User: The target is the flagellar protein FliT from Piscirickettsiaceae: MSADLRTTRMRLLSHSKNMVNAAQSHDWEAFEMLNSAWPEMLEHANEQFGSDLIDLQSELLEDNQQIQASIEQAQTDLTKELQSNTQRFHRLQAYLK

The starting nanobody is: EVQLVESGGGLVQPGGSLRLSCAASRFTISSNNMYWVRQAPGKGLEWVSEIKGSDGSTKYPDSVKGRFTISRDNAKNTLYLQMNSLRPEDTAVYYCAAFGAPKGPYGVPGNGVYRGQGTLVTVSS

Here is the predicted structure of the unmutated complex.
Amino acid sequence: MSADLRTTRMRLLSHSKNMVNAAQSHDWEAFEMLNSAWPEMLEHANEQFGSDLIDLQSELLEDNQQIQASIEQAQTDLTKELQSNTQRFHRLQAYLK
Amino acid sequence: EVQLVESGGGLVQPGGSLRLSCAASRFTISSNNMYWVRQAPGKGLEWVSEIKGSDGSTKYPDSVKGRFTISRDNAKNTLYLQMNSLRPEDTAVYYCAAFGAPKGPYGVPGNGVYRGQGTLVTVSS
Repeated sequence: MSADLRTTRMRLLSHSKNMVNAAQSHDWEAFEMLNSAWPEMLEHANEQFGSDLIDLQSELLEDNQQIQASIEQAQTDLTKELQSNTQRFHRLQAYLK
Repeated sequence: EVQLVESGGGLVQPGGSLRLSCAASRFTISSNNMYWVRQAPGKGLEWVSEIKGSDGSTKYPDSVKGRFTISRDNAKNTLYLQMNSLRPEDTAVYYCAAFGAPKGPYGVPGNGVYRGQGTLVTVSS
């Protein structure tokens, strides 16, 4: 395995792990920065090495599953918070009548 | 959620043919680099075909070149693998996989890597 391929593989794996960590930590500002950079980074790597990167598939798949699970949980938590705040607002308004 | 669902696997004799299908939901096959990969018993993943989202160009390793053909039907959002002249060493679970999406105005958050549950192909007398 060439040094360039090894370095590229390490950069992809590290960036994906940083996306996982940001999502799991609810650091959505950091996640957005990392997520916006990822498509170009992967496209450039694929242009250089193509199918030589496919052995990363299983580890990146696991990372993506963790990212999607964190996003889904955050969406669920936000929905519950909005519903709760709407109920509080209506209760407070009812006291003013 | 994104789903990739493979079908078309089965038992076939050496020299036979099979066509695998992969139906995608909440995921646009034509906008992504798509792959068929396989895993033989006790082995690691091996790619067996690539079709690029940007221009539809295809690529194959020497082990299957001339025998396997990847294609897609964008209207049905479905990926295919036509496998001809099958050999016992082609026995594996075959997966439809996304690895690196082309850029577009509607990117999906995450690292863009997806894989289905697989479909078993057994080539045996």

Advisor: All structures and binding changes here are computed predictions, not lab measurements.

User: Does N111L, numbering sequentially along the nanobody, leave binding intact?

Advisor: No, it is predicted to impair binding. In the binder's CDR3 loop, Asn111 hydrogen-bonds to target Ser16 and the backbone of Leu60, while nestling against Trp38, Leu60 and Asn64. Leucine keeps a backbone bond to Trp38 and rests against Asn64 and Ile67, but loses the other hydrogen bonds. The neighboring binder residues Pro109 and Gly110 lose theirs too, and new bonds elsewhere apparently cannot compensate. The starting design remains the baseline.

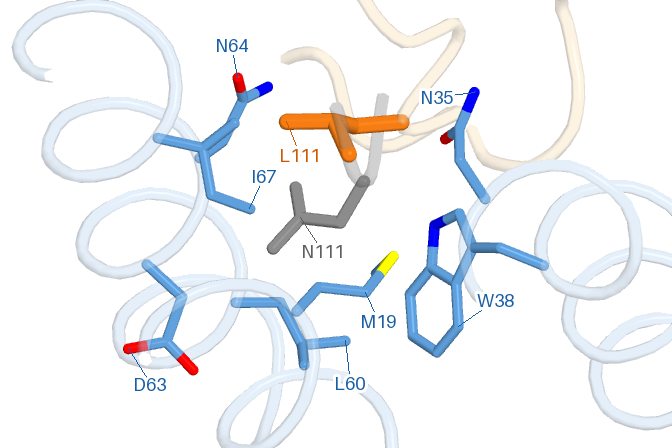
N111L near target Trp38, Asn64 and Ile67, with the old side chain gray, the new one orange and target residues blue. The close-ups each come from a single predicted structure, whose polar contacts are dashed; the description keeps to bonds found in a majority of the models.

User: Does the G110S design enhance binding?

Advisor: No, it sharply reduces predicted binding. Gly110 in CDR3 makes a backbone hydrogen bond to target Asn35, whereas the serine design has no reliable bound structure. The loop may need glycine's small size or unusual backbone freedom here.

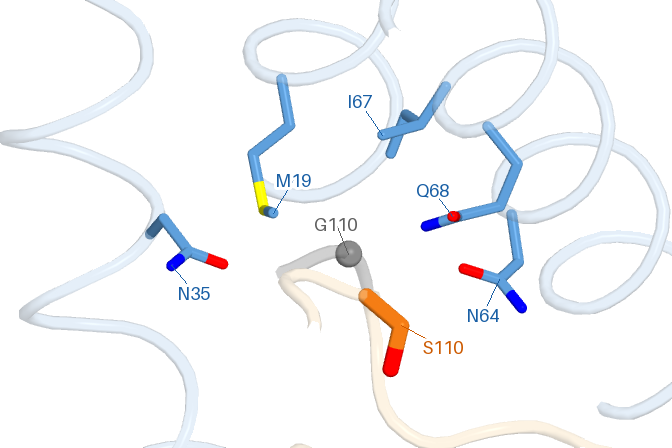
G110S with target Met19, Asn35 and Ile67.

User: What's the binding verdict on N111Y?

Advisor: Unfavorable: much weaker predicted binding, with no trustworthy placement on the target. A tyrosine ring is probably too large for the space that the binder's asparagine occupies among target Trp38, Leu60 and Asn64.

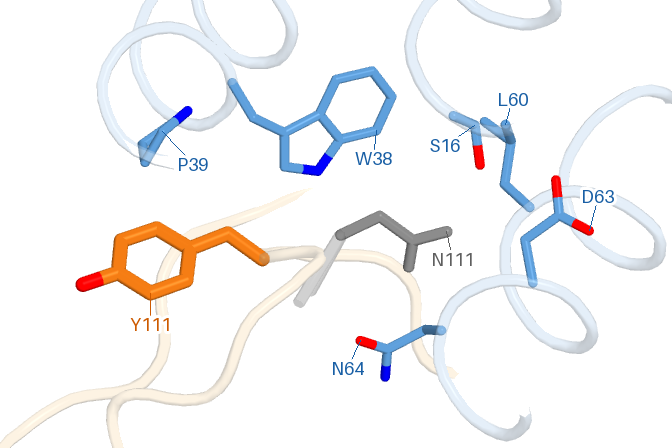
N111Y with target Ser16, Trp38, Leu60 and Asn64.

User: Might the G110L design be expected to bind more poorly?

Advisor: Yes, far poorer binding is expected. The complex is too uncertain to show what becomes of the backbone bond to target Asn35. Since small, polar serine and larger, nonpolar leucine both fare badly, the trouble may be having any side chain here.

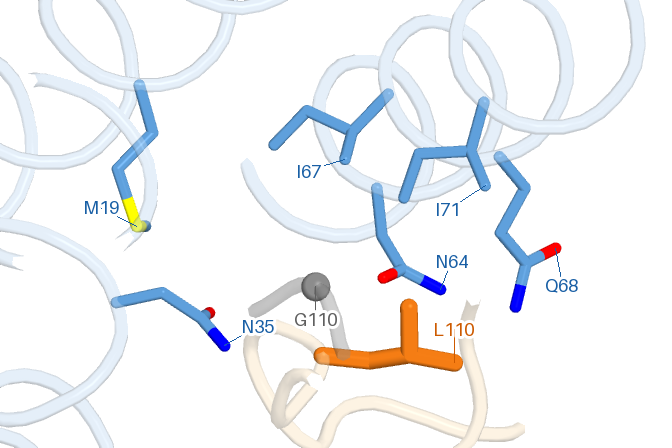
G110L with target Asn35, Ile67 and Ile71.

User: Does N111S hurt binding?

Advisor: Yes, it is predicted to hurt. Serine only grazes target Trp38, Leu42 and Asn64, and seems too short to reproduce asparagine's hydrogen bonds. Nearby, binder Pro109 loses target Ile71, and binder Val113 loses its backbone bond to Asn64. Gains elsewhere, including a salt bridge from binder Lys52 to target Glu47, do not rescue the design.

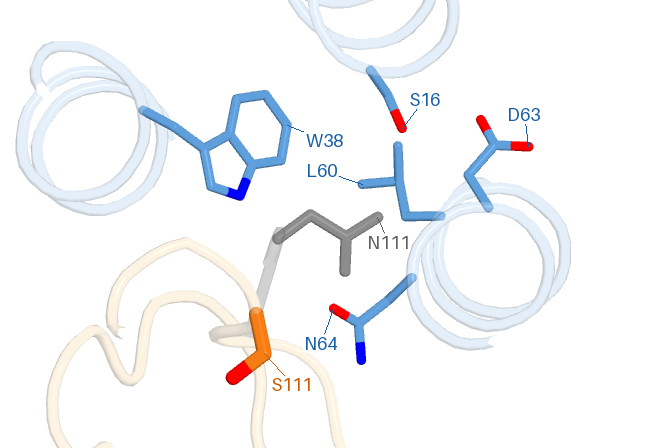
N111S with target Ser16, Trp38 and Asn64.

User: Before I put N111Q on the order sheet, does it hurt binding?

Advisor: Yes, predicted binding suffers greatly, and no dependable complex emerges. Glutamine carries the same amide as asparagine, one carbon farther out. That extra length may put it out of register with target Ser16 and the Leu60 backbone.

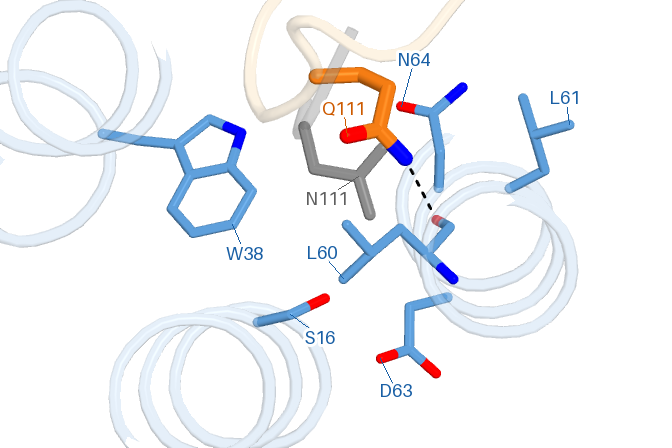
N111Q with target Ser16, Trp38 and Leu60.

User: Does Y114V leave binding intact?

Advisor: No, it severely impairs modelled binding and leaves the binder's placement uncertain. Tyr114 in CDR3 only brushes target Gln57, Leu61, Asn64 and Gln68, so its contacts do not explain the loss. The ring might instead support the loop's own shape.

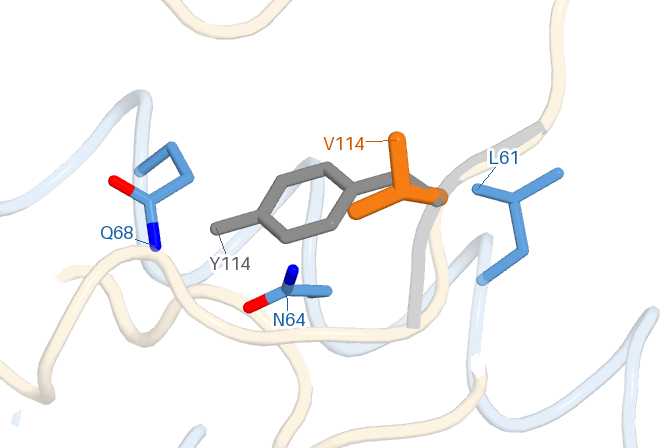
Y114V laid onto the baseline's pose, with target Leu61, Asn64 and Gln68.

User: Does the F99I design enhance binding?

Advisor: No, it reduces predicted binding. Phe99 in CDR3 lies across a largely nonpolar stretch of target helix: Leu53, Ile54, Leu56, Gln57 and Leu60. Isoleucine adds a backbone hydrogen bond to target Asn46 but covers only Ile54 and Gln57. The patch seems to need the ring's reach as well as its hydrophobicity.

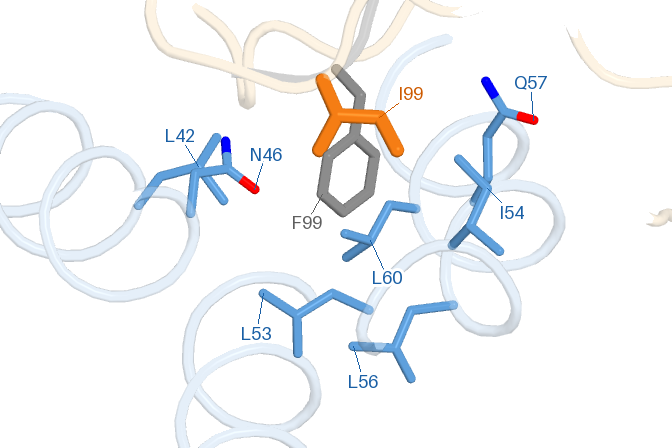
F99I with target Asn46, Leu53, Ile54, Gln57 and Leu60.

User: What's the verdict on G112S?

Advisor: Unfavorable: binding is computed to be far weaker. Gly112 in CDR3 makes only glancing contact with target Trp38 and Asn64, yet the serine design finds no convincing bound arrangement. The contacts alone do not explain this; a side chain may crowd or distort the loop beside binder Asn111.

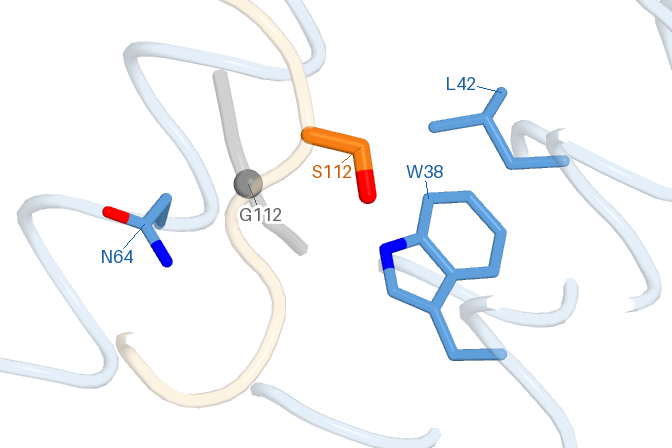
G112S with target Trp38, Leu42 and Asn64.

User: Might V113W be expected to bind more poorly?

Advisor: Yes, much poorer binding is expected. Val113 in CDR3 sits against target Gln57, Leu60 and Leu61, with its backbone bonded to Asn64. The tryptophan design cannot be placed reliably, perhaps because the bulky ring holds the loop away from that helix.

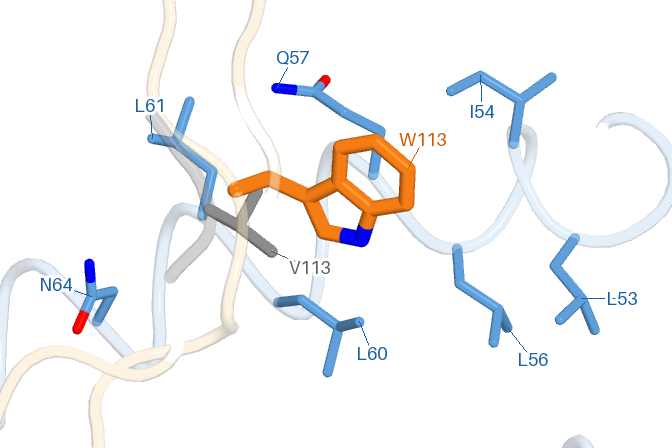
V113W laid onto the baseline's pose, with target Gln57, Leu60, Leu61 and Asn64.

User: Does the G100V swap hurt binding?

Advisor: Yes, it hurts predicted binding. Gly100 in CDR3 lightly touches target Leu42 and Asn46, while valine makes no lasting contact. Next door, binder Phe99 loses target Leu56 and Leu60, suggesting that the branched side chain shifts the ring. A new backbone bond from binder Tyr114 to target Gln57 does not offset this.

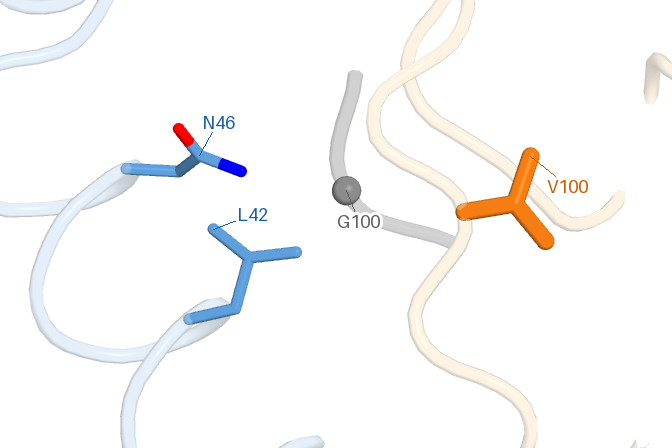
G100V with target Leu42 and Asn46.

User: Before I order Y114D, does it hurt binding?

Advisor: Yes, binding is predicted to suffer badly, with no credible complex to inspect. Tyrosine's faint contacts with the target helix again offer little explanation. Both nonpolar valine and charged aspartate do poorly, which points to the missing tyrosine more than to the new charge.

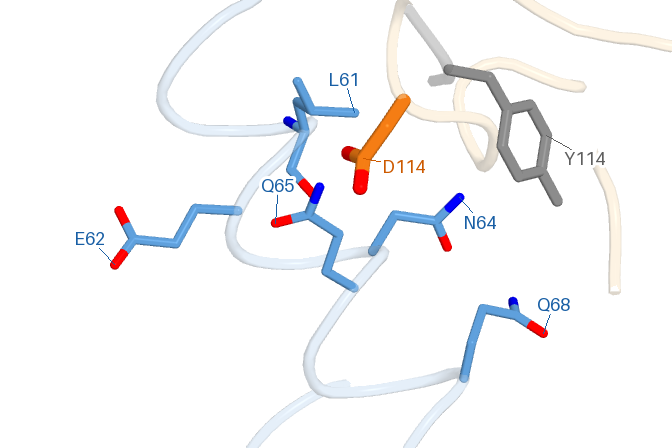
Y114D laid onto the baseline's pose, with target Leu61, Glu62, Asn64 and Gln68.

User: Does K103Y leave binding intact?

Advisor: Yes, and it improves predicted binding. Lys103 in CDR3 hardly reaches target Glu43, despite their opposite charges. Tyrosine both lies against Glu43 and hydrogen-bonds to it, so a rigid ring with a polar tip may suit this spot better than a flexible lysine. Binder Pro102 also gains contact with target Pro39, and binder Tyr114 a backbone bond to Gln57. This design becomes the baseline.

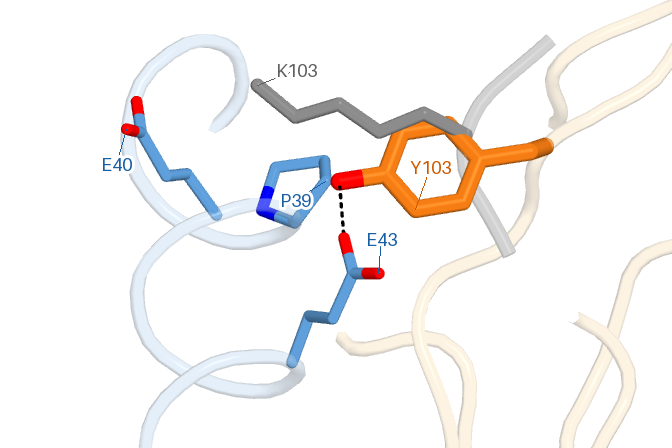
K103Y with target Pro39, Glu40 and Glu43.

User: Does adding Y35W enhance binding?

Advisor: Yes, it is predicted to enhance binding. Tyr35 in the binder's CDR1 rests on target Ile54, and tryptophan's broader ring covers Gln57 as well. The surrounding contacts rearrange: binder Leu45 meets Ile54 in place of binder Val37, and Phe99 reaches target Leu42, while binder Pro102 and Val113 let go of Pro39 and Gln57, respectively. Wider coverage of the helix plausibly outweighs those losses. The baseline now carries Y35W/K103Y.

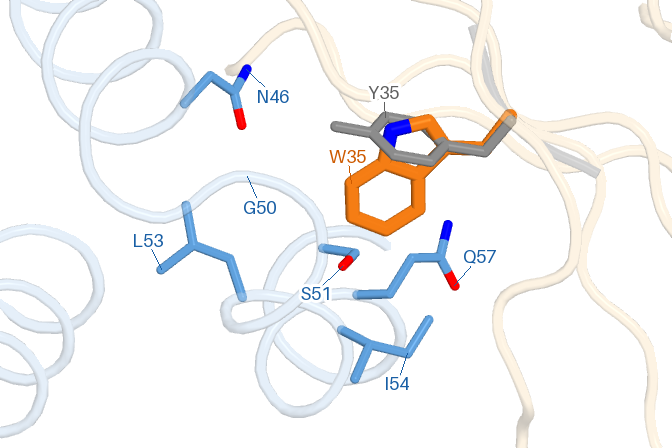
Y35W with target Asn46, Ile54 and Gln57.

User: What's the verdict on N111F in this baseline?

Advisor: Unfavorable: far weaker predicted binding, and no well-defined complex. Phenylalanine adds bulk and cannot make asparagine's side-chain bonds to target Ser16 and the Leu60 backbone. As with the other swaps here, the site appears to require both asparagine's size and its polarity.

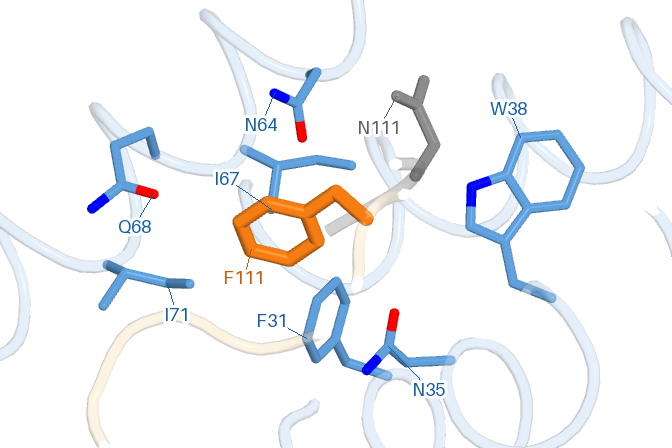
N111F with target Phe31, Trp38, Asn64 and Ile67.

User: Might F99I be expected to weaken binding alongside Y35W/K103Y?

Advisor: Yes, far poorer binding is expected. Binder Phe99 now contacts target Leu42, Asn46, Leu53, Gln57 and Leu60, a span that isoleucine probably cannot fill. The penalty is larger than for the same swap in the starting design, but without a reliable structure the contacts cannot say why.

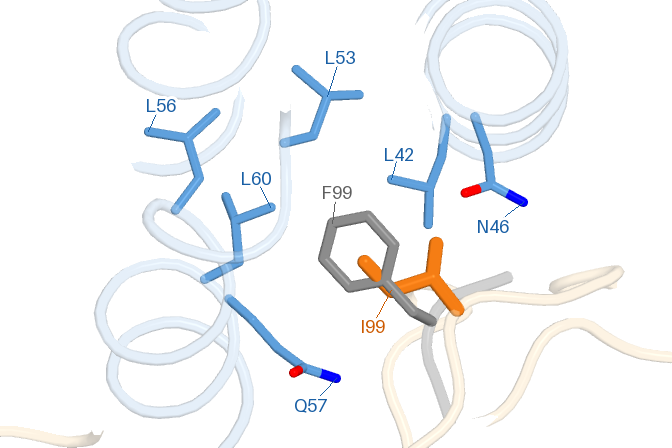
F99I with target Leu42, Asn46, Leu53, Gln57 and Leu60.

User: Which design is best overall?

Advisor: Y35W/K103Y, which is predicted to bind far better than the start and has a confidently modelled interface. Its sequence is: EVQLVESGGGLVQPGGSLRLSCAASRFTISSNNMWWVRQAPGKGLEWVSEIKGSDGSTKYPDSVKGRFTISRDNAKNTLYLQMNSLRPEDTAVYYCAAFGAPYGPYGVPGNGVYRGQGTLVTVSS

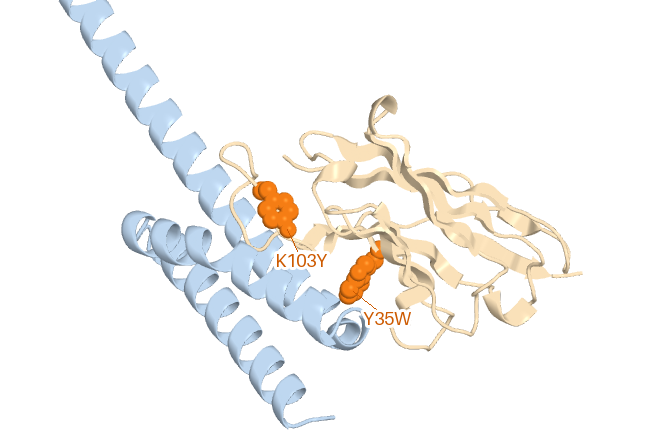
The whole final complex, with the target pale blue, the binder pale orange and the Y35W/K103Y side chains as orange spheres.

User: What does this target want from a binder?

Advisor: The predictions favor a closely fitted CDR3 from Pro109 to Val113. Pro109 lies against target Phe31 and Ile71, Gly110 bonds to Asn35, and compact Val113 covers Leu60 and Leu61. Between them, Asn111 supplies a short amide that bonds to target Ser16 and the Leu60 backbone beside Trp38.

They also favor large aromatics on the nonpolar surface around target Ile54: binder Phe99 and Trp35, supported by framework Leu45 and Trp47. Tyrosine is preferred to lysine at binder position 103, although its contact with target Glu43 is not evident in the final complex, where binder Asn33 bonds to that residue.

In the binder, the predictions argue against replacing Asn111, adding side chains at Gly100, Gly110 or Gly112, putting a bulky ring at 113, or removing the rings of Phe99 and Tyr114, even though Tyr114 makes little direct contact.